Shaping an antibody Fv against a Nocardiopsis DUF4253 protein

A site built largely from β-strands poses an awkward chemical problem: a binder must cover small, nonpolar side chains and exposed backbone without burying the neighboring charges unpaired. Here that site lay on a DUF4253 domain-containing protein from an unclassified Nocardiopsis, and the binder was an antibody Fv. Every structure and binding outcome described here came from computation, and none was measured.

Target sequence, possibly one domain of the protein: MNTEEAVERLEEHITNTVAVLPETLELEPVGPVIKGASCDDPTDGGSQDRVMAARSYWLTGLPVEDNEANAELLHQYWTDHGYVMVHDDRPDDMYIAVRNEEDAFSLALRSNIDGKLSISASSPCFWPEGTPPA

Starting Fv: VH: EVKLEESGGGLVQPGGSMKLSCAASGFKRLDFWNDWVRQSPEKGLEWVAEIWSFLGTTAIHYAESVKGRFTVSRDDSKSSVYLQMNSLRAEDTGIYYCSGGAYEYWGQGTLVTVSA VL: QVVLTQSPGIMSASPGEKVTITCSASSSVDYIYWFQQKPGTSPKLWIYSTKTLMSGVPARFRGSGSGTSYSLTISRMEAEDAATYYCQQYDDYTPTFGGGTKLEIK

A model of the two together, with the target as the first chain:
């Protein structure tokens, strides 16, 4: 898996996950897409270190009063589609984190201080060109 | 209540080193996003570096002007983010802010002065 | 890298006046973020995703725009609105800030 493929898989994980949410949903980026950033131990150094990709979106178009119902829709989707629950801190904190058992991509649902939901996805570490350097 | 507090700034000679700290409190969990942004009268607001961490995976990205000289790190057990600055130059002078939550939270800033 | 150019650099407004601050991008961006900064304090996220006000921001503020042209509008200036305002973008590349607009009360 190279950087372009990792970004495509991030977007697929997000798109498939949020498809269970109401049709009023719109995705708005939270910061830039992360690509090519080092995910290896800094003491390993070197231009051929593994990298990771990540993407976050605000989930807009959803009433804040529906947050728990919408979180439950995502929890059910993840449970049904091969994701393992890493965290589910509800009701004390709006935070659900999962990892896909087949490709090791992780996702999380969070709310901000205003109750606005966001979804994030990250890849496992990978080589930028898809294979270890020669 | 969520708070970020920078420390470690001061006066340093060109070529010197300095380490800034950003202590987070009031978080149940450190935010995914932590950024360093600096401000000077000449350049205004300038992004310096970011660290994104989630479930043991960490991504780090630097502004081209500091790449190779600055290192950002994060210690979740201490709820802290760090900026190690080496080979400092006069143009690195400014107020350094720690930010979280994709700029929703800002510390008060710490002044770094690089002067002979 | 996307360059953000703010206009004007400095302006004054009397209480009750409508204020418009512009942010022009060197290439098209999807969203602009606005920050308010008062002397001796850190920047505060004021408007995110072009038009959405942060909690506690007065309803007299409005963000608008698309492509390369964005603006922040205050429908009726109040003394507490005197500050420097910065725009920012998060395209797929390095985040960049505008040069700021200092808004003073007459």
């Amino acid at each position: 898996m190279n950087t372009e493929e990792a970004v495509e898989r991030l977007e697929e994980h997000i798109t498939n996950t949020v498809a269970v949410l109401p049709e009023t949903l719109e995705l708005e980026p939270v910061g830039p897409v992360i690509k090519g950033a080092s995910c290896d131990d800094p003491t390993d150094g070197g231009s051929q270190d593994r990298v990771m990709a990540a993407r976050s979106y605000w989930l807009t178009g959803l009433p804040v009063e529906d947050n728990e119902a919408n979180a439950e829709l995502l929890h059910q989707y993840w449970t049904d589609h091969g994701y393992v629950m890493v965290h589910d801190d509800r009701p004390d904190d709006m935070y659900i984190a999962v990892r896909n058992e087949e490709d090791a991509f992780s996702l999380a649902l969070r709310s901000n201080i205003d109750g606005k939901l966001s979804i994030s996805a990250s890849s496992p570490c990978f080589w930028p060109e898809g294979t270890p350097p020669a | 209540e969520v708070k970020l507090e920078e420390s470690g700034g001061g006066l340093v000679q060109p070529g010197g080193s300095m380490k800034l700290s950003c202590a987070a409190s009031g978080f149940k969990r450190l935010d995914f996003w932590n950024d360093w942004v600096r401000q000077s009268p000449e350049k205004g607001l300038e992004w310096v570096a970011e660290i994104w961490s989630f479930l043991g995976t960490t991504a780090i990205h630097y502004a081209e002007s500091v790449k190779g000289r600055f290192t950002v790190s994060r210690d979740d057990s201490k709820s802290s983010v760090y900026l190690q600055m080496n080979s400092l130059r006069a143009e690195d002078t400014g107020i350094y802010y720690c930010s979280g939550g994709a700029y929703e939270y800002w510390g008060q800033g710490t002044l770094v002065t690089v002067s002979a | 890298q996307v360059v953000l150019t703010q206009s004007p650099g400095i302006m004054s407004a009397s209480p009750g006046e409508k204020v418009t601050i512009t942010c022009s991008a060197s290439s098209s961006v999807d969203y602009i973020y606005w920050f308010q900064q008062k002397p001796g304090t850190s920047p505060k996220l004021w408007i995110y995703s072009t038009k959405t006000l942060m909690s506690g921001v007065p309803a007299r503020f409005r963000g608008s725009g698309s492509g390369t042209s964005y603006s922040l509008t205050i429908s009726r200036m109040e003394a507490e609105d005197a500050a420097t305002y910065y725009c920012q973008q998060y395209d797929d590349y390095t985040p960049t800030f505008g040069g700021g607009t200092k808004l003073e009360i007459k």

Numbering runs sequentially along each chain rather than by an antibody scheme. Binder residues are marked heavy or light, and all others belong to the target.

In the starting model, heavy R29 formed salt bridges with D89 and D93, and heavy D31 paired with R110. Heavy W52 covered I34, M52 and A54, heavy F54 lay across S106, L107, A108 and S122, and light Y90 rested on G31 and P32. Each variant was made from, and compared with, the current lead, initially this design.

1. Heavy F54I/Y105G with light Y31W/Y48F underperformed in silico. Heavy I54 left S106 through A108 for S120 through S122, heavy G105 lost I113, and light F48, lacking a hydroxyl, gave up the hydrogen bond to K116. Light W31 still met P29. Any of these losses could have contributed.

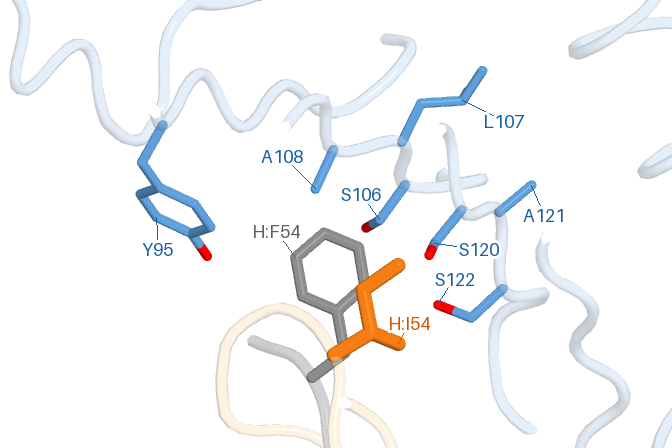
Heavy F54I near target S106, A108 and S122, with the old side chain gray, the new one orange and the target's residues blue. Throughout, dashed lines are the polar contacts of just the one model drawn; the discussion ignores those that don't recur across predictions.

2. Light Y31P/S55N left the modelled interaction about the same. Light P31 lost the tyrosine's contact with P29, while light N55 reached D114. These changes may have offset each other, or neither mattered much. The starting design remained the current lead.

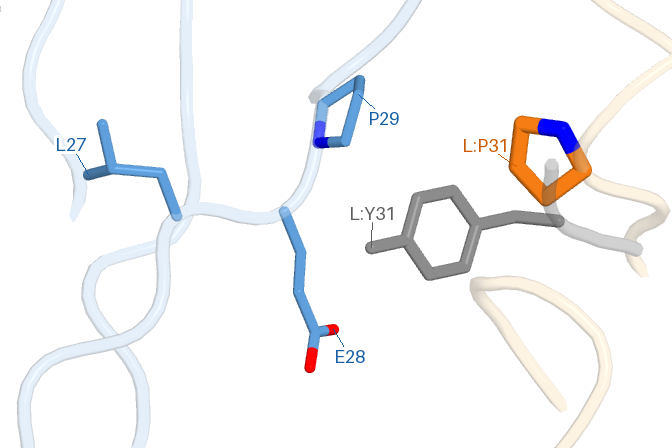
Light Y31P beside target L27, E28 and P29.

3. Heavy K28D/R29N/L55I with light S49W was computed to be highly unfavorable. No reliable pose emerged, so the new contacts were unknown. Heavy K28 and heavy R29 had faced an acidic loop, heavy L55 had touched A97, and light S49 had hydrogen-bonded to E28. Removing positive charge and adding a carboxylate near D92 and D93 was a plausible, unisolated cause.

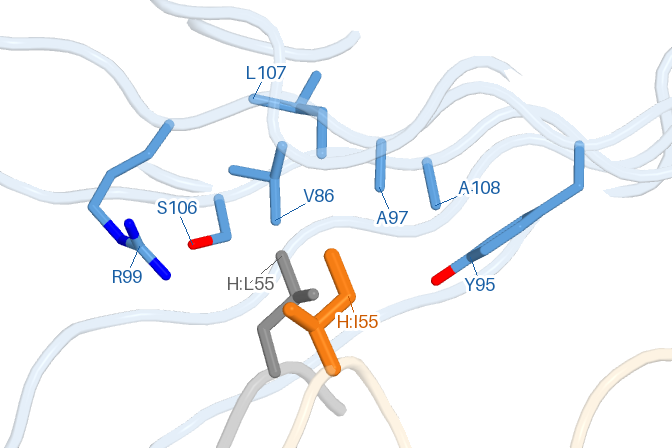
Heavy L55I with target V86, A97 and R99.

4. Heavy A59F alone was expected to reduce affinity. The alanine had sat against I34; the phenyl ring instead met A37, M52 and A54. Meanwhile heavy W52 lost M52 and heavy F32 lost S120, suggesting that the larger side chain competed with its neighbors for surface they already covered.

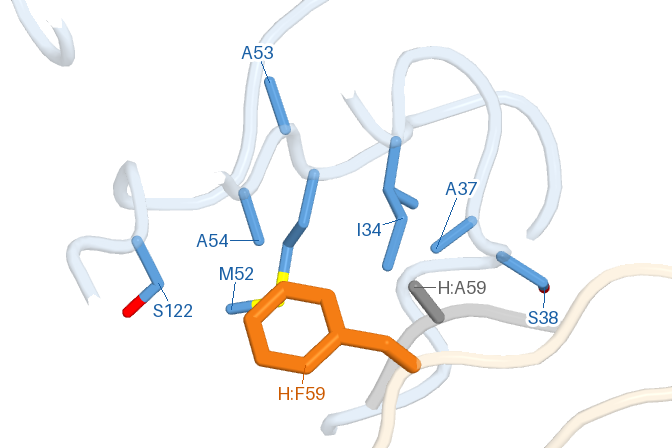
Heavy A59F among target I34, A37, M52 and A54.

5. With heavy F32L/A59Q, the modelled interaction got much weaker. Heavy F32 had lain against R110 and S120, and heavy A59 against I34, but the new complex could not be placed with confidence. Given the previous variant, extra bulk at heavy position 59 was a reasonable suspect, though the replacements were not separated.

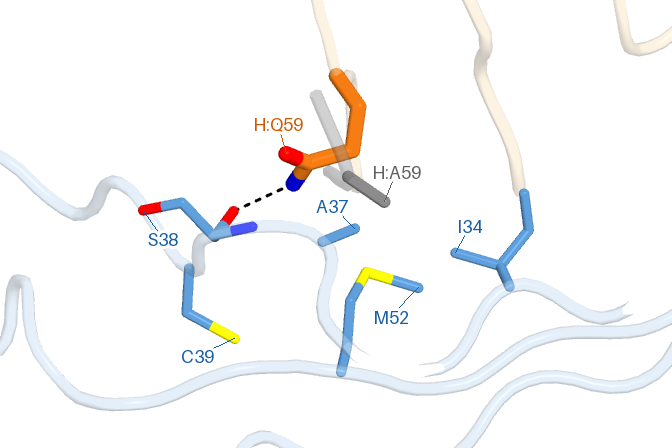
Heavy A59Q near target I34, S38 and M52.

6. Heavy Y105T made little computed difference. Threonine no longer reached I113, and heavy K28 lost its hydrogen bond to the D92 backbone. Apparently neither was essential: a contact can appear in a model yet contribute little.

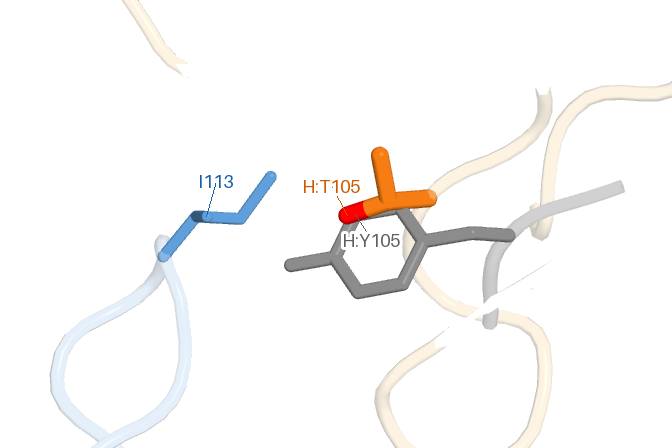
Heavy Y105T beside target I113.

7. Light Y90W was expected to enhance affinity greatly and became the current lead. Tryptophan covered the same G31 and P32 as tyrosine had. Glycine leaves its backbone exposed and proline offers a nonpolar ring, so the broader indole probably fitted this surface more fully. Elsewhere heavy E104 settled against N112, while heavy R29 lost its salt bridge to D93 and heavy K28 its bond to D92.

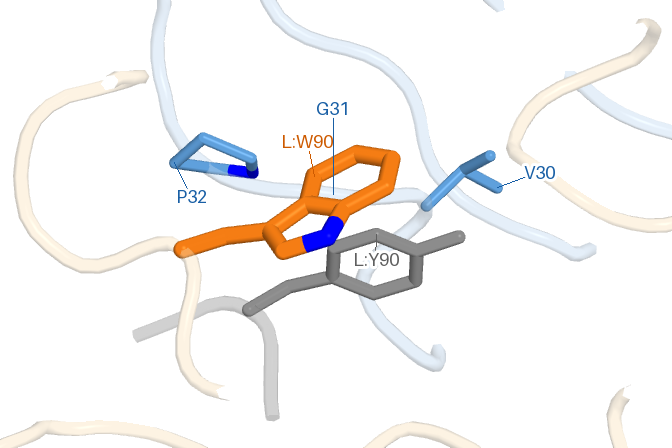
Light Y90W with target V30, G31 and P32.

8. Heavy F32L/F54L/T58S/A102F outperformed the current lead in silico, and the whole set was carried forward. Heavy F102 covered V30, G31 and P32, where alanine had only grazed V30. Heavy S58 gained a backbone-to-backbone hydrogen bond with D40, as did heavy I60 with S38, the kind of pairing that satisfies an exposed strand edge. Heavy L54 kept S106 through A108 but lost A97, and heavy L32 largely withdrew from Y95, A108, R110 and S120. The gains presumably outweighed the losses, but no single replacement could be credited.

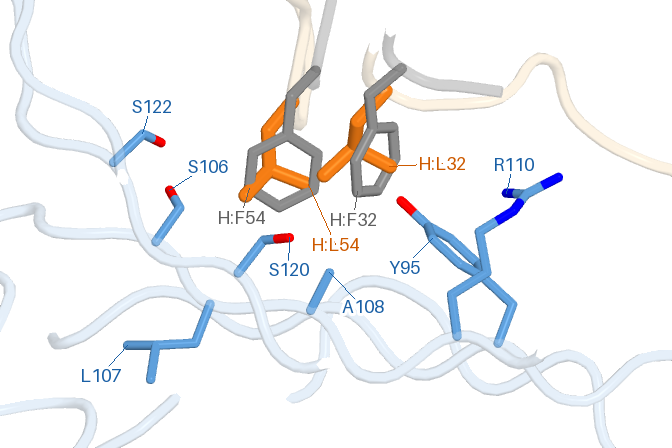
Heavy F54L and heavy F32L near target S106, A108, R110 and S120.

9. Heavy R29F/T57S with light S49D/T52Y was expected to hurt badly. Heavy F29 leaned on R110, abandoning the arginine's salt bridge to D89, hydrogen bond to H87 and contact with Y95. Light D49 lost the serine's hydrogen bond to E28, perhaps through charge repulsion. New contacts from heavy S57 to D41 and light Y52 to E28 evidently did not compensate.

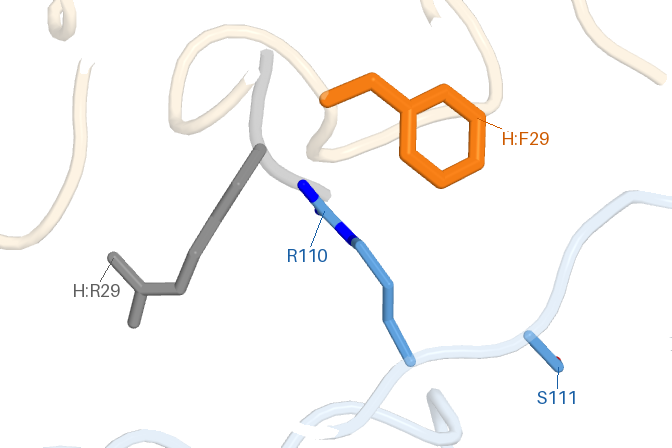
Heavy R29F beside target R110 and S111, with the old binder laid onto the new pose.

10. Heavy D31P/W52F was computed to be favorable and became the current lead. Heavy F52 retained I34, M52 and A54 while releasing S122, and heavy L54 spread onto A121 and S122. Heavy P31 only brushed R110, as the aspartate had by this stage. The smaller ring may have made room for its neighbor, and proline may have stiffened its loop, but their effects were not isolated.

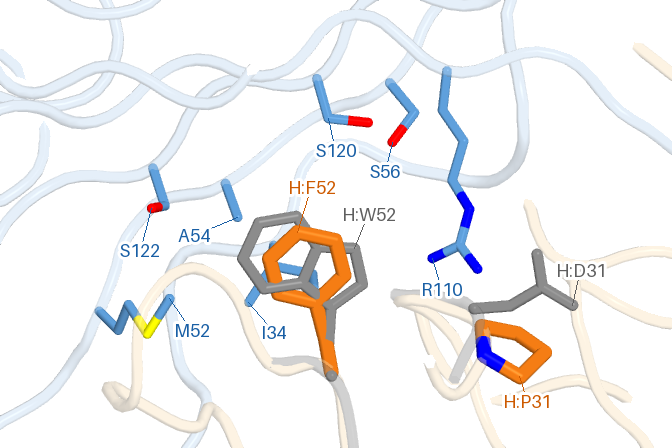
Heavy W52F and heavy D31P with target I34, M52, A54 and R110.

11. Heavy F102Y was computed to be roughly neutral and was not kept. Both rings lay over V30, G31 and P32, suggesting that the aromatic face did the work and the hydroxyl added little.

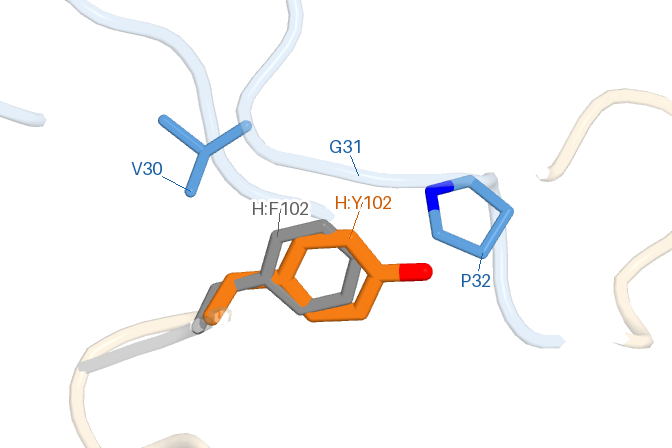
Heavy F102Y beside target V30, G31 and P32.

12. Light S49V/Y93G performed about as well as the current lead in silico and was not adopted. Light V49 left E28, and light G93 surrendered nearly all of the tyrosine's contact with P32, I34 and A37. Light W90 gained P29, but the contacts did not clearly explain why losing a whole ring cost so little.

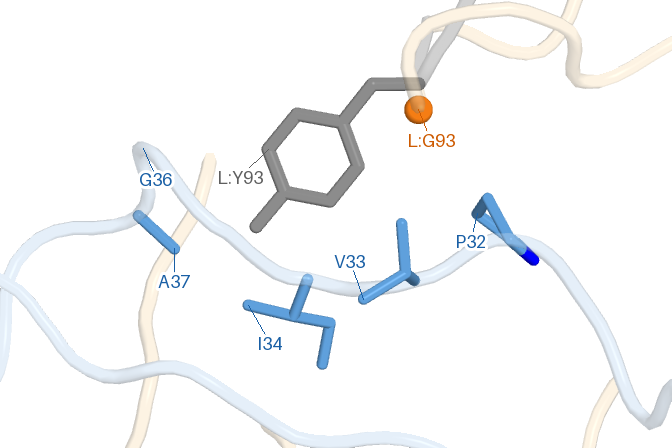
Light Y93G near target P32, I34 and A37.

13. The modelled interaction got weaker with heavy R29G/S58V and light Y31K/Y93F. Heavy G29 kept only the backbone bond to R110, and the backbone pairing with D40 and S38 disappeared. Light K31 scarcely reached P29, while light F93 stayed on P32 and I34. The lost heavy-chain polar contacts seemed the likeliest cause.

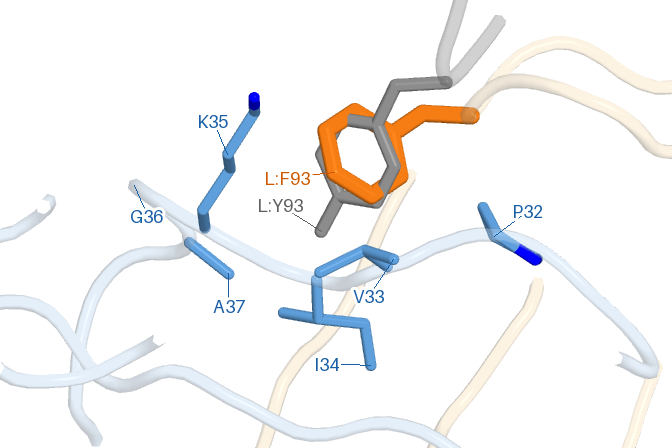
Light Y93F with target P32, V33 and I34.

14. Heavy L30I left predicted affinity essentially unchanged, so the current lead stood. Both residues hydrogen-bonded to R110 through the backbone, which a swap between similar aliphatic side chains need not disturb.

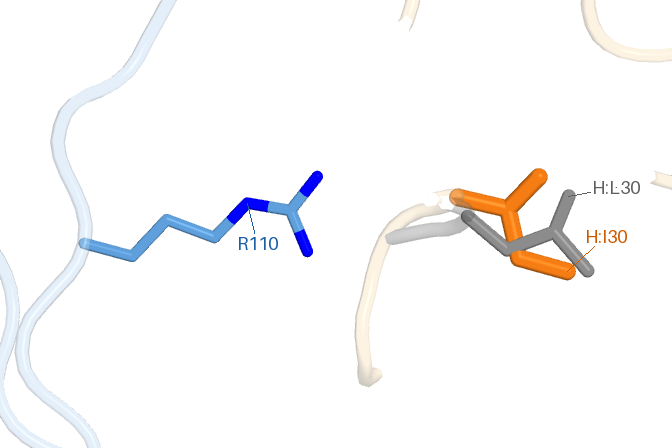
Heavy L30I beside target R110.

15. Heavy L55Y with light Y31F/Y48F/Y93F underperformed in silico. Heavy Y55 kept V86 and R99 but lost A97, S106 and the backbone bond to R99, and heavy L54 slipped off A108. The light-chain phenylalanines stayed near their earlier partners. Tyrosine may have fitted poorly where leucine had nestled, although the missing light-chain hydroxyls could also have mattered.

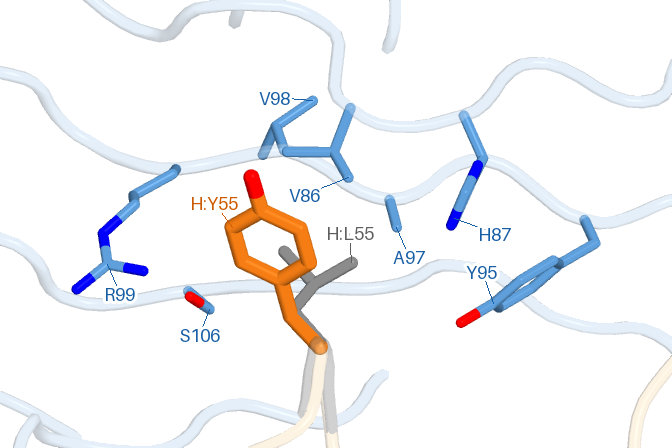
Heavy L55Y among target V86, A97, R99 and S106.

16. Heavy R29T/F52P/G56Y with light S49N was expected to reduce affinity sharply. Heavy P52 lost I34, M52 and A54, and heavy T29 bonded to D93 and R110 but no longer to D89 or H87. Heavy Y56 lay on S120 through S122, whereas glycine had skirted D40 through P42, and light N49 traded E28 for the P29 backbone. The whole pose shifted, making individual effects hard to assign.

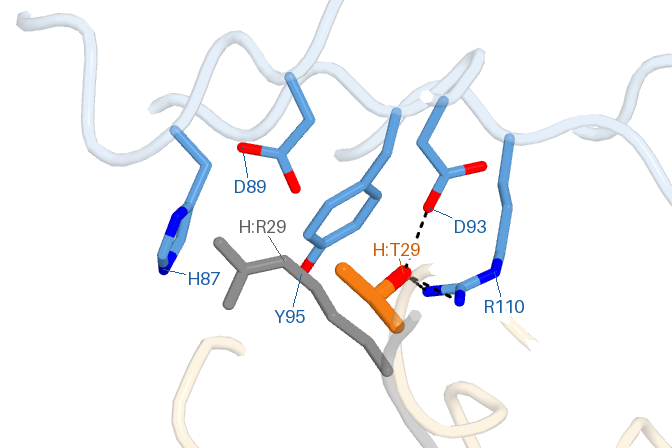
Heavy R29T with target H87, D89, D93 and R110.

17. Heavy L30K was computed to be unfavorable. The backbone bond to R110 survived, but heavy L54 lost A121 and S122, and heavy V2 lost I113. Since isoleucine had been tolerated, placing a positive charge near R110 may have unsettled the interface.

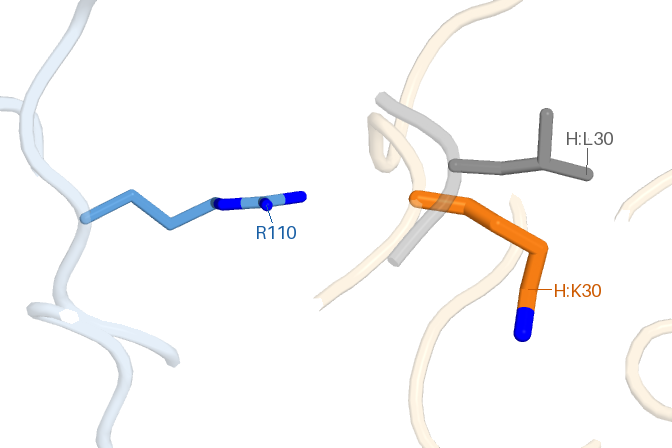
Heavy L30K beside target R110.

The best design overall was variant 10, carrying heavy D31P/F32L/W52F/F54L/T58S/A102F and light Y90W. It far outperformed the starting Fv in silico, and its interface was predicted with confidence.

Final Fv: VH: EVKLEESGGGLVQPGGSMKLSCAASGFKRLPLWNDWVRQSPEKGLEWVAEIFSLLGTSAIHYAESVKGRFTVSRDDSKSSVYLQMNSLRAEDTGIYYCSGGFYEYWGQGTLVTVSA VL: QVVLTQSPGIMSASPGEKVTITCSASSSVDYIYWFQQKPGTSPKLWIYSTKTLMSGVPARFRGSGSGTSYSLTISRMEAEDAATYYCQQWDDYTPTFGGGTKLEIK

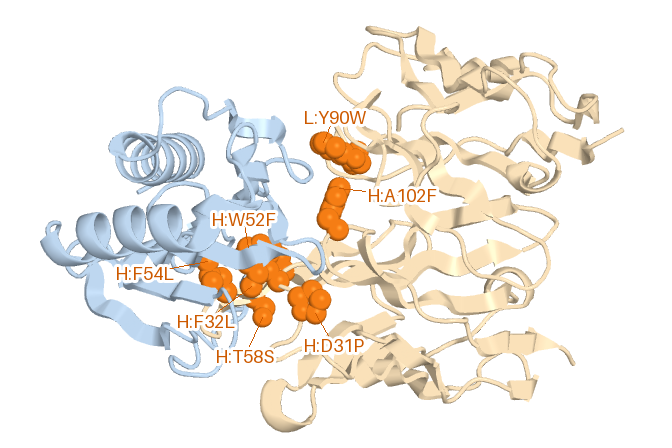
The whole final complex, with the target pale blue, the binder pale orange and side chains that differ from the start as orange spheres.

The predictions most clearly favored a broad aromatic face over target G31 and P32. Light W90 was the only replacement that helped on its own, and either phenylalanine or tyrosine suited heavy position 102 on the same patch. They also favored a moderately sized hydrophobic set: heavy F52 on I34, M52 and A54, heavy L54 across S106 through A108, and heavy L55 against V86 and A97. The preferred polar anchors were heavy R29 facing H87 and D89, and backbone pairing from heavy S58 and heavy I60 to D40 and S38. Support for that hydrophobic set and those anchors came from combined replacements, so it was less direct.

Heavy position 105 and light position 93 appeared forgiving. The predictions argued against bulk at heavy position 59 and lysine at heavy position 30, and more tentatively against removing heavy R29, replacing heavy L55 or losing the aromatic ring at heavy position 52.